# Side-chain changes in a minibinder against a DUF2281 domain-containing protein

The binder covered a mixed surface on its target, a DUF2281 domain-containing protein: aromatic and aliphatic side chains on helices, several lysines, and a loop offering backbone groups for hydrogen bonds.

Target sequence: MNKENASKLWKMIQEAGLYLLGQLPSHPNHPKGRNPYAHVALCVKEKFGNSYKDIPDEKFQEVVDYINFLKENPS

Starting binder sequence: MSEKARELRRYLRQQAPIMMSGIPEAARKILNIIDRAVAELLRSGKPFSEKDIISKTIELLIEDLAYHEGPVGAGYILFISFLEEVKEQQ

Here is the predicted structure of the unmutated complex.
């Protein structure tokens, strides 16, 4: 991802994490609670096989759409 | 490693306690993560640049962020934002 798109994606991840604050269900792997910012970033990494900053630029819109999906689907 | 990479590591280690002045645990953890990032790149045996140090540091901060909801986590988010700005200058 070029530096401009990576910066935009990081800002979107932050916004999505803020939106999800207090909305993520509990999980056995996180007995003290879940960090929604880490949740969004790591879900993107799992879906695309790379951290947001390392995903090819041609997939930028797909990453944007997935972040928006995560906001609407707290899991 | 190159002189430019050494200068960047020094710069990041200088900035972390300044930026985290109210959260000393975050400063300590960020310093350790910067050192881990450089150590992992050195252990790979491949040449690496300033951009690789920044990229690895962001990756390690995000992984550790999963375990910090409070001020340490907020500090990590702030430092990742700073690293994205520094990367744009490289």
């Amino acid at each position: 991802m070029n530096k401009e798109n990576a910066s935009k994606l990081w800002k979107m991840i932050q916004e999505a994490g803020l939106y999800l604050l207090g909305q993520l269900p509990s999980h056995p792997n996180h007995p003290k609670g879940r960090n929604p910012y880490a949740h969004v970033a790591l879900c993107v990494k799992e879906k695309f096989g790379n951290s947001y900053k390392d995903i090819p630029d041609e997939k930028f819109q797909e990453v944007v759409d997935y972040i928006n999906f995560l906001k609407e689907n707290p899991s | 490693m190159s002189e430019k990479a050494r200068e960047l590591r020094r710069y990041l280690r200088q900035q972390a306690p300044i930026m985290m002045s109210g959260i000393p645990e975050a400063a300590r953890k960020i310093l350790n993560i910067i050192d881990r990032a450089v150590a992992e790149l050195l252990r790979s045996g491949k040449p690496f640049s300033e951009k690789d140090i920044i990229s690895k540091t962001i990756e390690l901060l995000i992984e550790d962020l999963a375990y910090h909801e409070g001020p340490v986590g907020a500090g990590y988010i702030l430092f990742i934002s700073f690293l994205e700005e520094v990367k744009e200058q490289q």

The 90-residue binder met this surface with helices 3 and 4 and the loop between them. Every structure and outcome here was computed, and none was measured in a laboratory. Each design was made from, and compared with, the best one so far, called the parent sequence.

## Design 1: S21R and K51D

Neither the binder's loop residue Ser21 nor its helix 3 residue Lys51 touched the target steadily. With S21R and K51D, the modelled interface improved, and both were carried forward. Asp51 formed a salt bridge with target Lys3, while Arg21 found no lasting partner. The charge reversal was the likelier cause, though it was not tested alone.

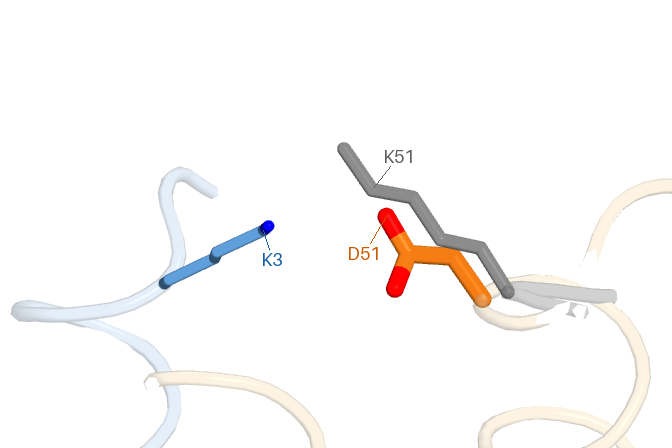
K51D beside target Lys3, with the old side chain gray, the new one orange and the target blue. In every panel, a dashed line is a polar contact in that particular model; the text goes by what most predictions agree on, which may be fewer bonds.

## Design 2: E84R

E84R replaced a helix 4 glutamate that lay against target Trp10 and Tyr52 and hydrogen-bonded to the tyrosine. Predicted affinity fell sharply, and the change was dropped. The binder could no longer be placed reliably. A longer, positive side chain that cannot accept a hydrogen bond probably suited this site poorly.

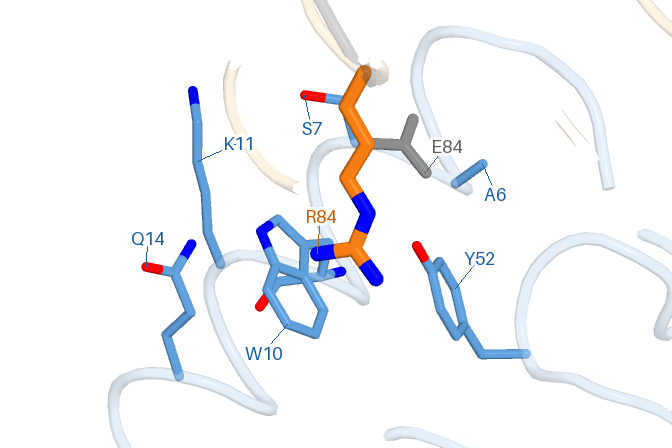
E84R laid onto the parent's pose, with target Ala6, Ser7, Trp10, Lys11, Gln14 and Tyr52.

## Design 3: E69N and K87R

The binder's loop residue Glu69 only grazed target Lys32, Gly33 and Asn35, while its Lys87, in helix 4, made a backbone hydrogen bond to target Lys3. Together, E69N and K87R were predicted to improve binding, and both entered the parent sequence. Asn69 hydrogen-bonded to the backbone of those target loop residues and rested on Asn35; Arg87 made only glancing contacts. An amide can donate hydrogen bonds where a carboxylate cannot, which may explain the pair's gain.

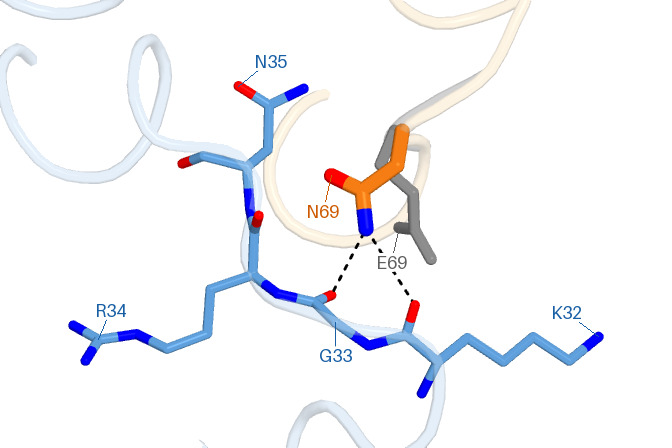
E69N with target Lys32, Gly33, Arg34 and Asn35.

## Design 4: N69H and E84H

N69H and E84H put histidines in place of the asparagine bonded to the target loop and the glutamate beside target Trp10 and Tyr52. Predicted affinity stayed about level, so the parent sequence stood. His69 lay against target Gly33 and Asn35 without the hydrogen bonds. His84 kept the aromatic contacts and the Tyr52 bond and also reached target Ala6 and Ser7, possibly offsetting a loss at the loop.

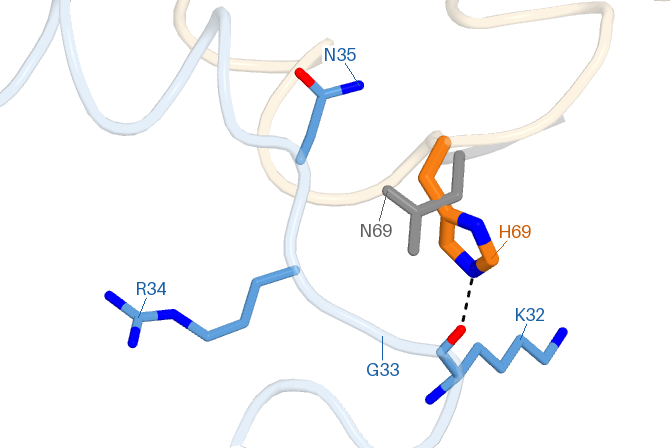
N69H with target Lys32 through Asn35.

## Design 5: L65Q and N69E

Binder Leu65, in helix 3, nestled against target Asn35, Tyr37 and Ala38, near the loop bonds of binder Asn69. Combining L65Q with N69E was expected to hurt badly, and neither was kept. No dependable binding mode emerged. Glutamate at 69 had allowed one earlier, so suspicion fell mainly on placing polar glutamine in a largely nonpolar site.

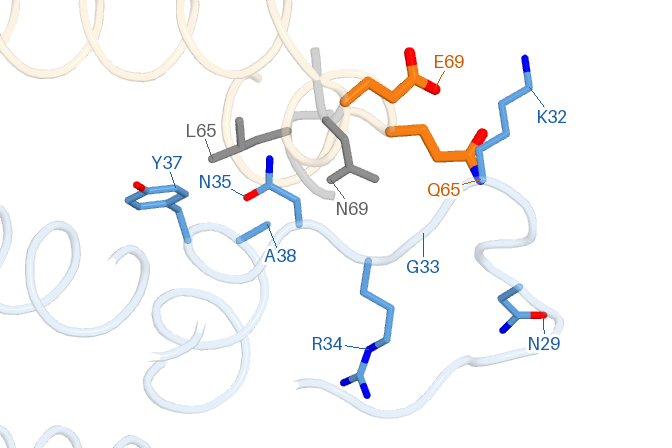
L65Q and N69E laid onto the parent's pose, near target Gly33, Asn35, Tyr37 and Ala38.

## Design 6: S55Q and Y67F

S55Q and Y67F altered helix 3, where Ser55 touched target Lys53 and Tyr67 leaned on target His30. The modelled interface deteriorated, and the pair was discarded. Both new residues preserved those contacts, but binder Ile58 lost target Tyr52. The contacts did not reveal which change was responsible.

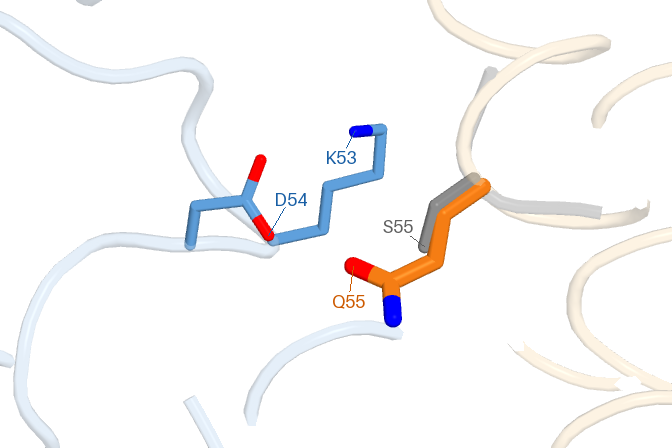
S55Q with target Lys53 and Asp54.

## Design 7: I62V and I80M

Binder Ile62, in helix 3, sat against target Ala41, Leu42 and Tyr52, and binder Ile80, in helix 4, against target Trp10. After I62V and I80M, predicted affinity fell steeply, and the parent sequence remained. The complex became too uncertain to read. Valine is shorter and methionine more flexible than isoleucine, so either could have loosened a close hydrophobic fit.

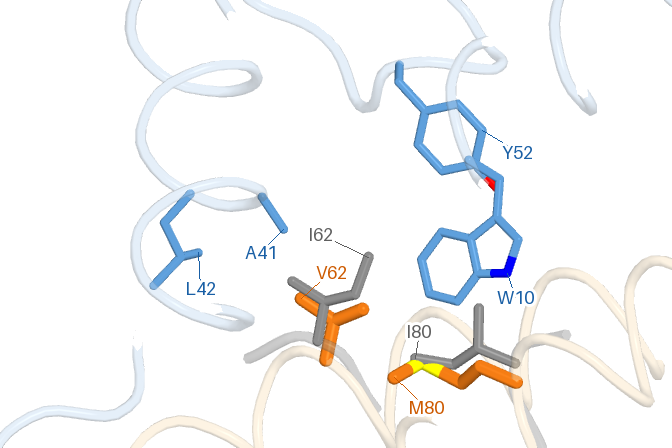
I62V and I80M with target Trp10, Ala41, Leu42 and Tyr52.

## Design 8: L65F and A66G

L65F enlarged the leucine facing target Asn35, Tyr37 and Ala38, and A66G trimmed its helix 3 neighbour, which made a backbone hydrogen bond to target His30. The pair was predicted to impair binding severely and was set aside. The binder had no well-defined placement. The ring may have crowded the site, or glycine may have destabilised the helix.

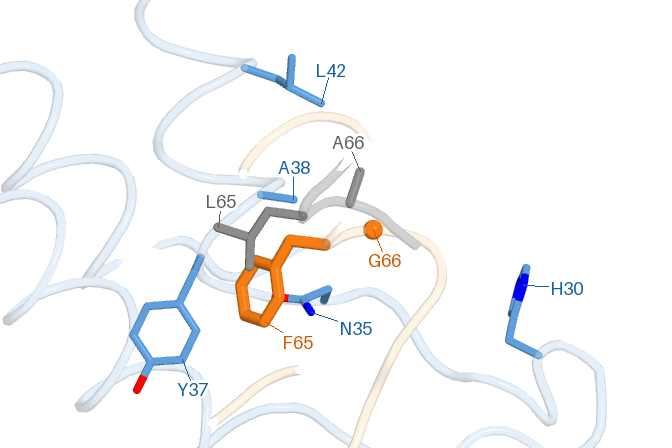
L65F and A66G with target His30, Asn35, Tyr37, Ala38 and Leu42.

## Design 9: E59R and Y67F

In binder helix 3, Glu59 formed a salt bridge with target Lys45, and Tyr67 touched target His30. With E59R and Y67F, the modelled interface deteriorated greatly, and both were dropped. No trustworthy arrangement remained. Repulsion between arginine and Lys45 was a plausible cause, although Y67F had also appeared in an earlier loss.

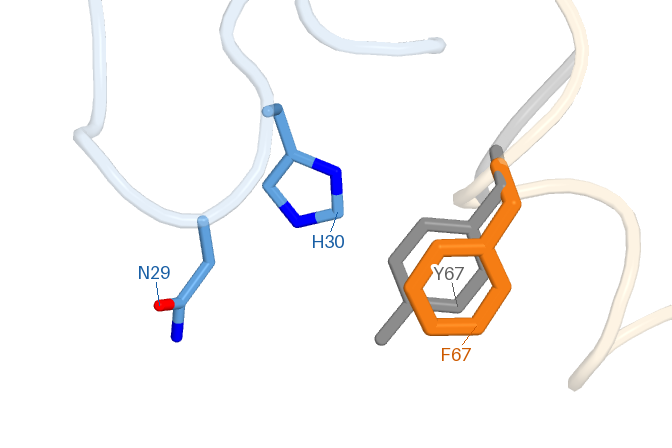
Y67F laid onto the parent's pose, with target Asn29 and His30.

## Design 10: I62L and E84T

I62L moved the branch point of the side chain facing target Ala41, Leu42 and Tyr52, while E84T shortened the one hydrogen-bonded to Tyr52. These changes were expected to hurt greatly and were not retained. The binder's position was unresolved. Leucine may have fitted poorly, or threonine may have fallen short of the tyrosine.

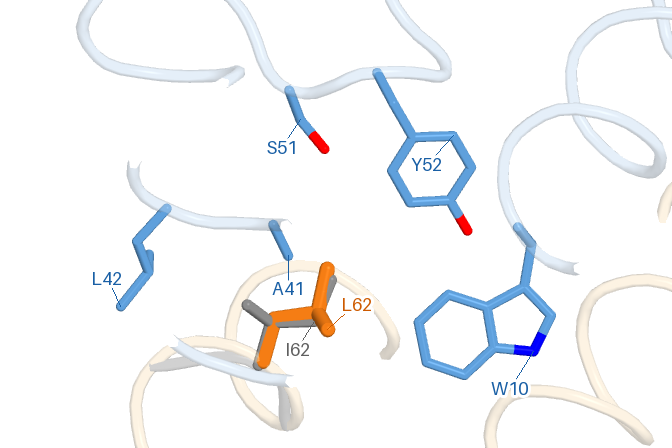
I62L laid onto the parent's pose, with target Trp10, Ala41, Leu42, Ser51 and Tyr52.

## Design 11: N69W

N69W put a large aromatic ring where asparagine had bonded to the backbone of target Lys32, Gly33 and Asn35. Predicted affinity fell a long way, so Asn69 stayed. Trp69 spread over target Leu21, Arg34, Asn35 and Pro36, but this bulky packing apparently could not replace a compact polar fit.

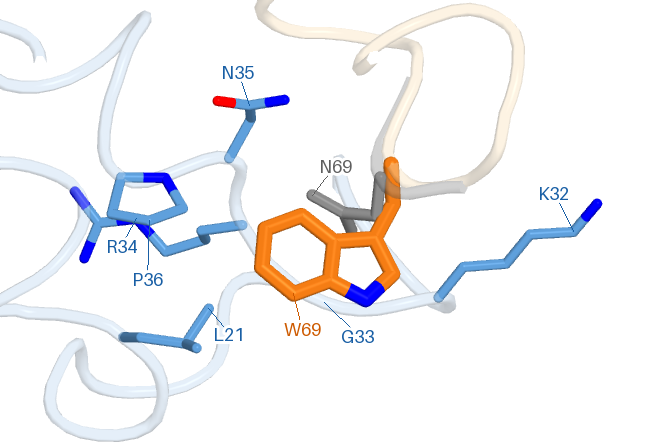
N69W with target Leu21 and Lys32 through Pro36.

## Design 12: N69W and Q90W

N69W again replaced the loop-bonding asparagine, now alongside Q90W at the binder's last residue, which had made a backbone hydrogen bond to target Lys3. This pair was predicted to impair binding heavily and was discarded. Trp69 contacted target Leu21, Asn35 and Pro36, while Trp90 merely brushed Lys3. N69W alone had sufficed for a large loss.

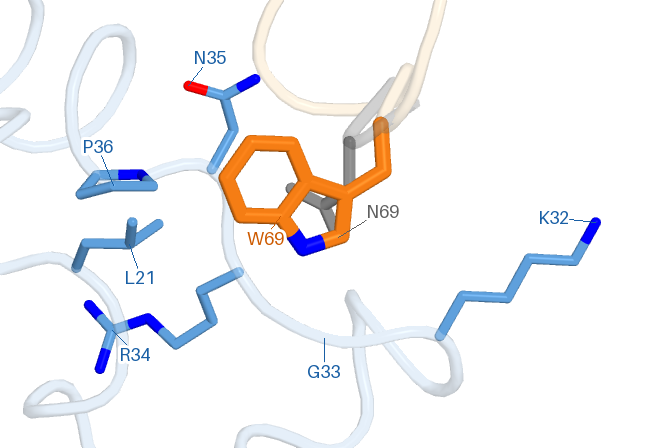
N69W beside target Leu21 and Lys32 through Pro36.

## Design 13: E84V and R87Y

In helix 4, E84V replaced the partner of target Trp10 and Tyr52, and R87Y an arginine that skimmed target Met1, Lys3, Ala6 and Lys53. The modelled interface deteriorated, leaving the parent sequence in place. Val84 touched target Ser7 and Trp10 but lost Tyr52, and Tyr87 lay against target Lys3, Ala6 and Lys53. Binder Ser55 and Ile58 also lost Lys53 and Tyr52, respectively. Reduced contact with that tyrosine probably contributed.

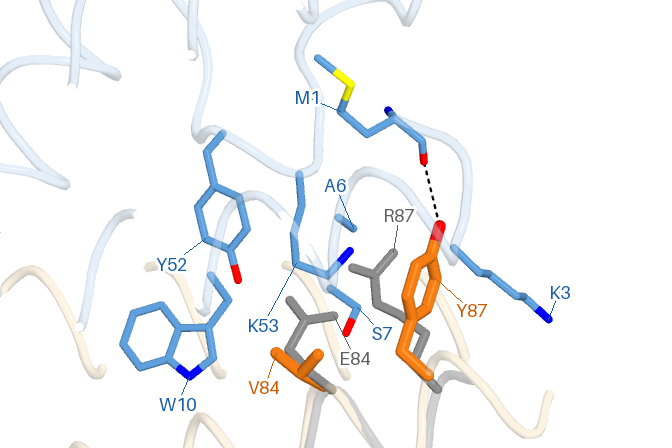
E84V and R87Y near target Lys3, Ser7, Trp10, Tyr52 and Lys53.

## Design 14: E88N

Binder Glu88, in helix 4, touched and hydrogen-bonded to target Ser7. E88N left predicted binding essentially unchanged and was not adopted. Asn88 rested against target Lys3 instead, and binder Asn69 lost its bond to target Lys32, suggesting that neither lost bond was essential.

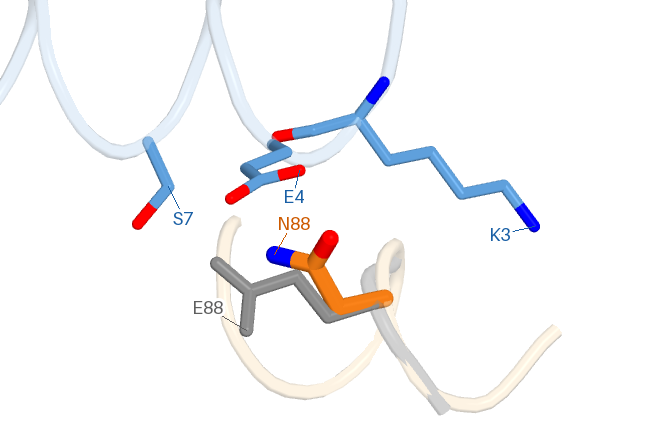
E88N with target Lys3, Glu4 and Ser7.

## Design 15: R87D

R87D reversed the charge of the helix 4 arginine lying loosely near target Lys3 and Lys53. Predicted affinity rose, and this became the parent sequence. Asp87 formed salt bridges with both lysines and a backbone hydrogen bond to Lys3. Elsewhere, binder Asp51 regained its Lys3 bridge and binder Glu84 met Lys53. Charge pairing apparently outweighed the costs: binder Ser55 and Asn69 lost hydrogen bonds to target Lys53 and Lys32, respectively, and binder Glu59 approached the like-charged target Asp54.

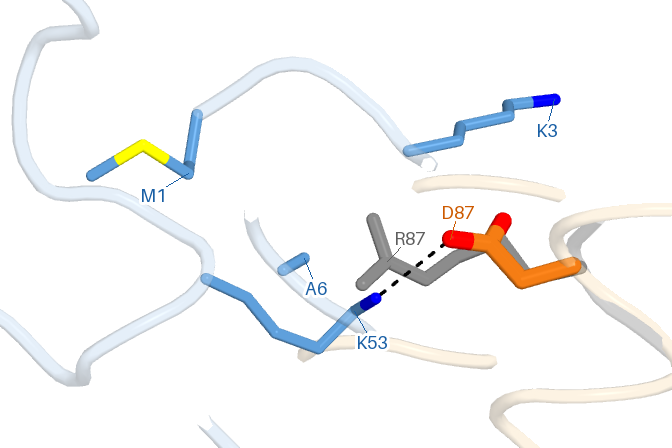
R87D with target Met1, Lys3, Ala6 and Lys53.

## Design 16: S55H and I80Y

S55H and I80Y introduced rings where the binder's serine had touched target Lys53 and its isoleucine target Trp10. The combination was expected to hurt severely and was rejected. No reliable complex was obtained, perhaps because one or both rings were too bulky.

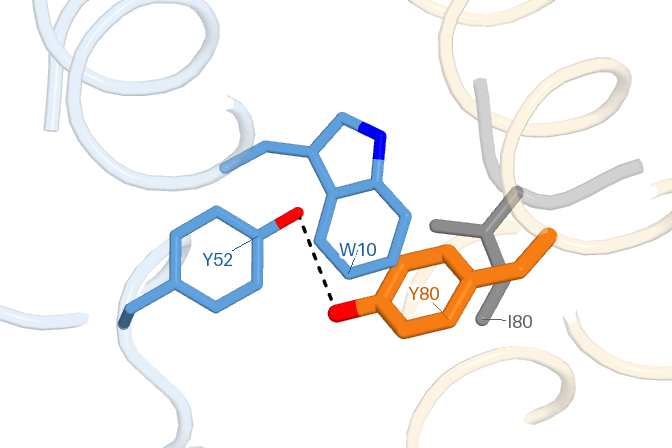
I80Y with target Trp10 and Tyr52.

## Design 17: N69S and D87L

N69S shortened the residue bonded to target Gly33 and Asn35, and D87L removed the charge paired with target Lys3 and Lys53. Predicted affinity fell, and neither change was kept. Ser69 scarcely reached the loop, while Leu87 retained only the backbone bond to Lys3. Either loss of polar contacts could have contributed.

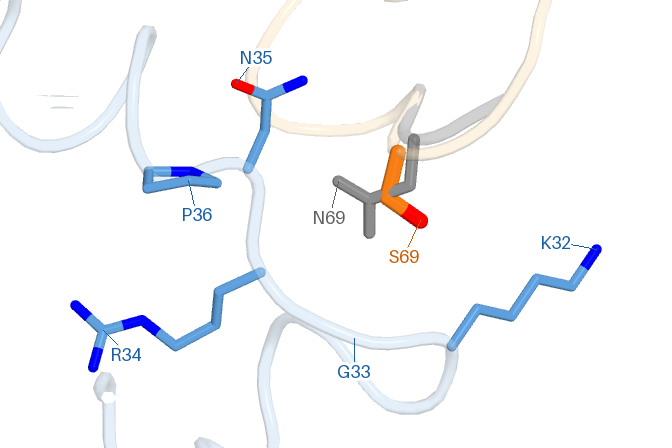
N69S with target Lys32 through Pro36.

## The resulting sequence

Design 15 was the best overall, with predicted binding far better than at the start. Its net changes were S21R, K51D, E69N and K87D.

Final binder sequence: MSEKARELRRYLRQQAPIMMRGIPEAARKILNIIDRAVAELLRSGKPFSEDDIISKTIELLIEDLAYHNGPVGAGYILFISFLEEVDEQQ

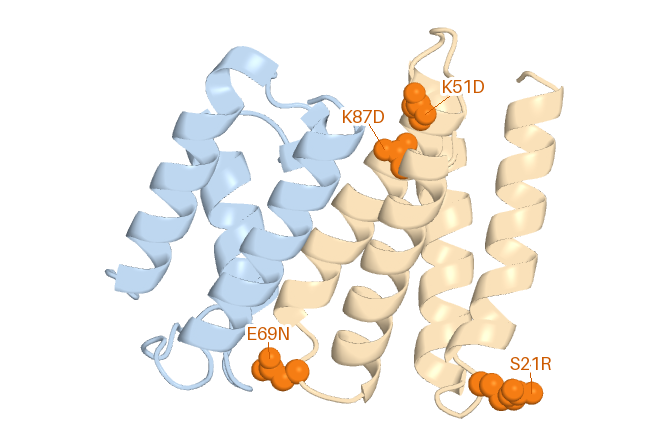
The final complex, with the target pale blue, the binder pale orange and side chains that differ from the start as orange spheres.

## What this target wants from a binder

The predictions favored acidic binder residues facing the target's lysines: Asp87 at Lys3 and Lys53, Asp51 at Lys3, and Glu59 and Glu63 at Lys45. Only Asp87 was tested in isolation.

They also favored keeping the binder's aliphatic Ile62, Leu65 and Ile80 against the target's nonpolar patch, although the evidence came from paired changes. Binder position 69 did best with asparagine bonding to the target's loop backbone, and position 84 with a side chain that covered target Trp10 and hydrogen-bonded to Tyr52, as glutamate did. Histidines at both together were tolerated, as was asparagine at 88.

The predictions argued against arginine at 84 and probably 59, tryptophan at 69, and even modest reshaping of the hydrophobic contacts.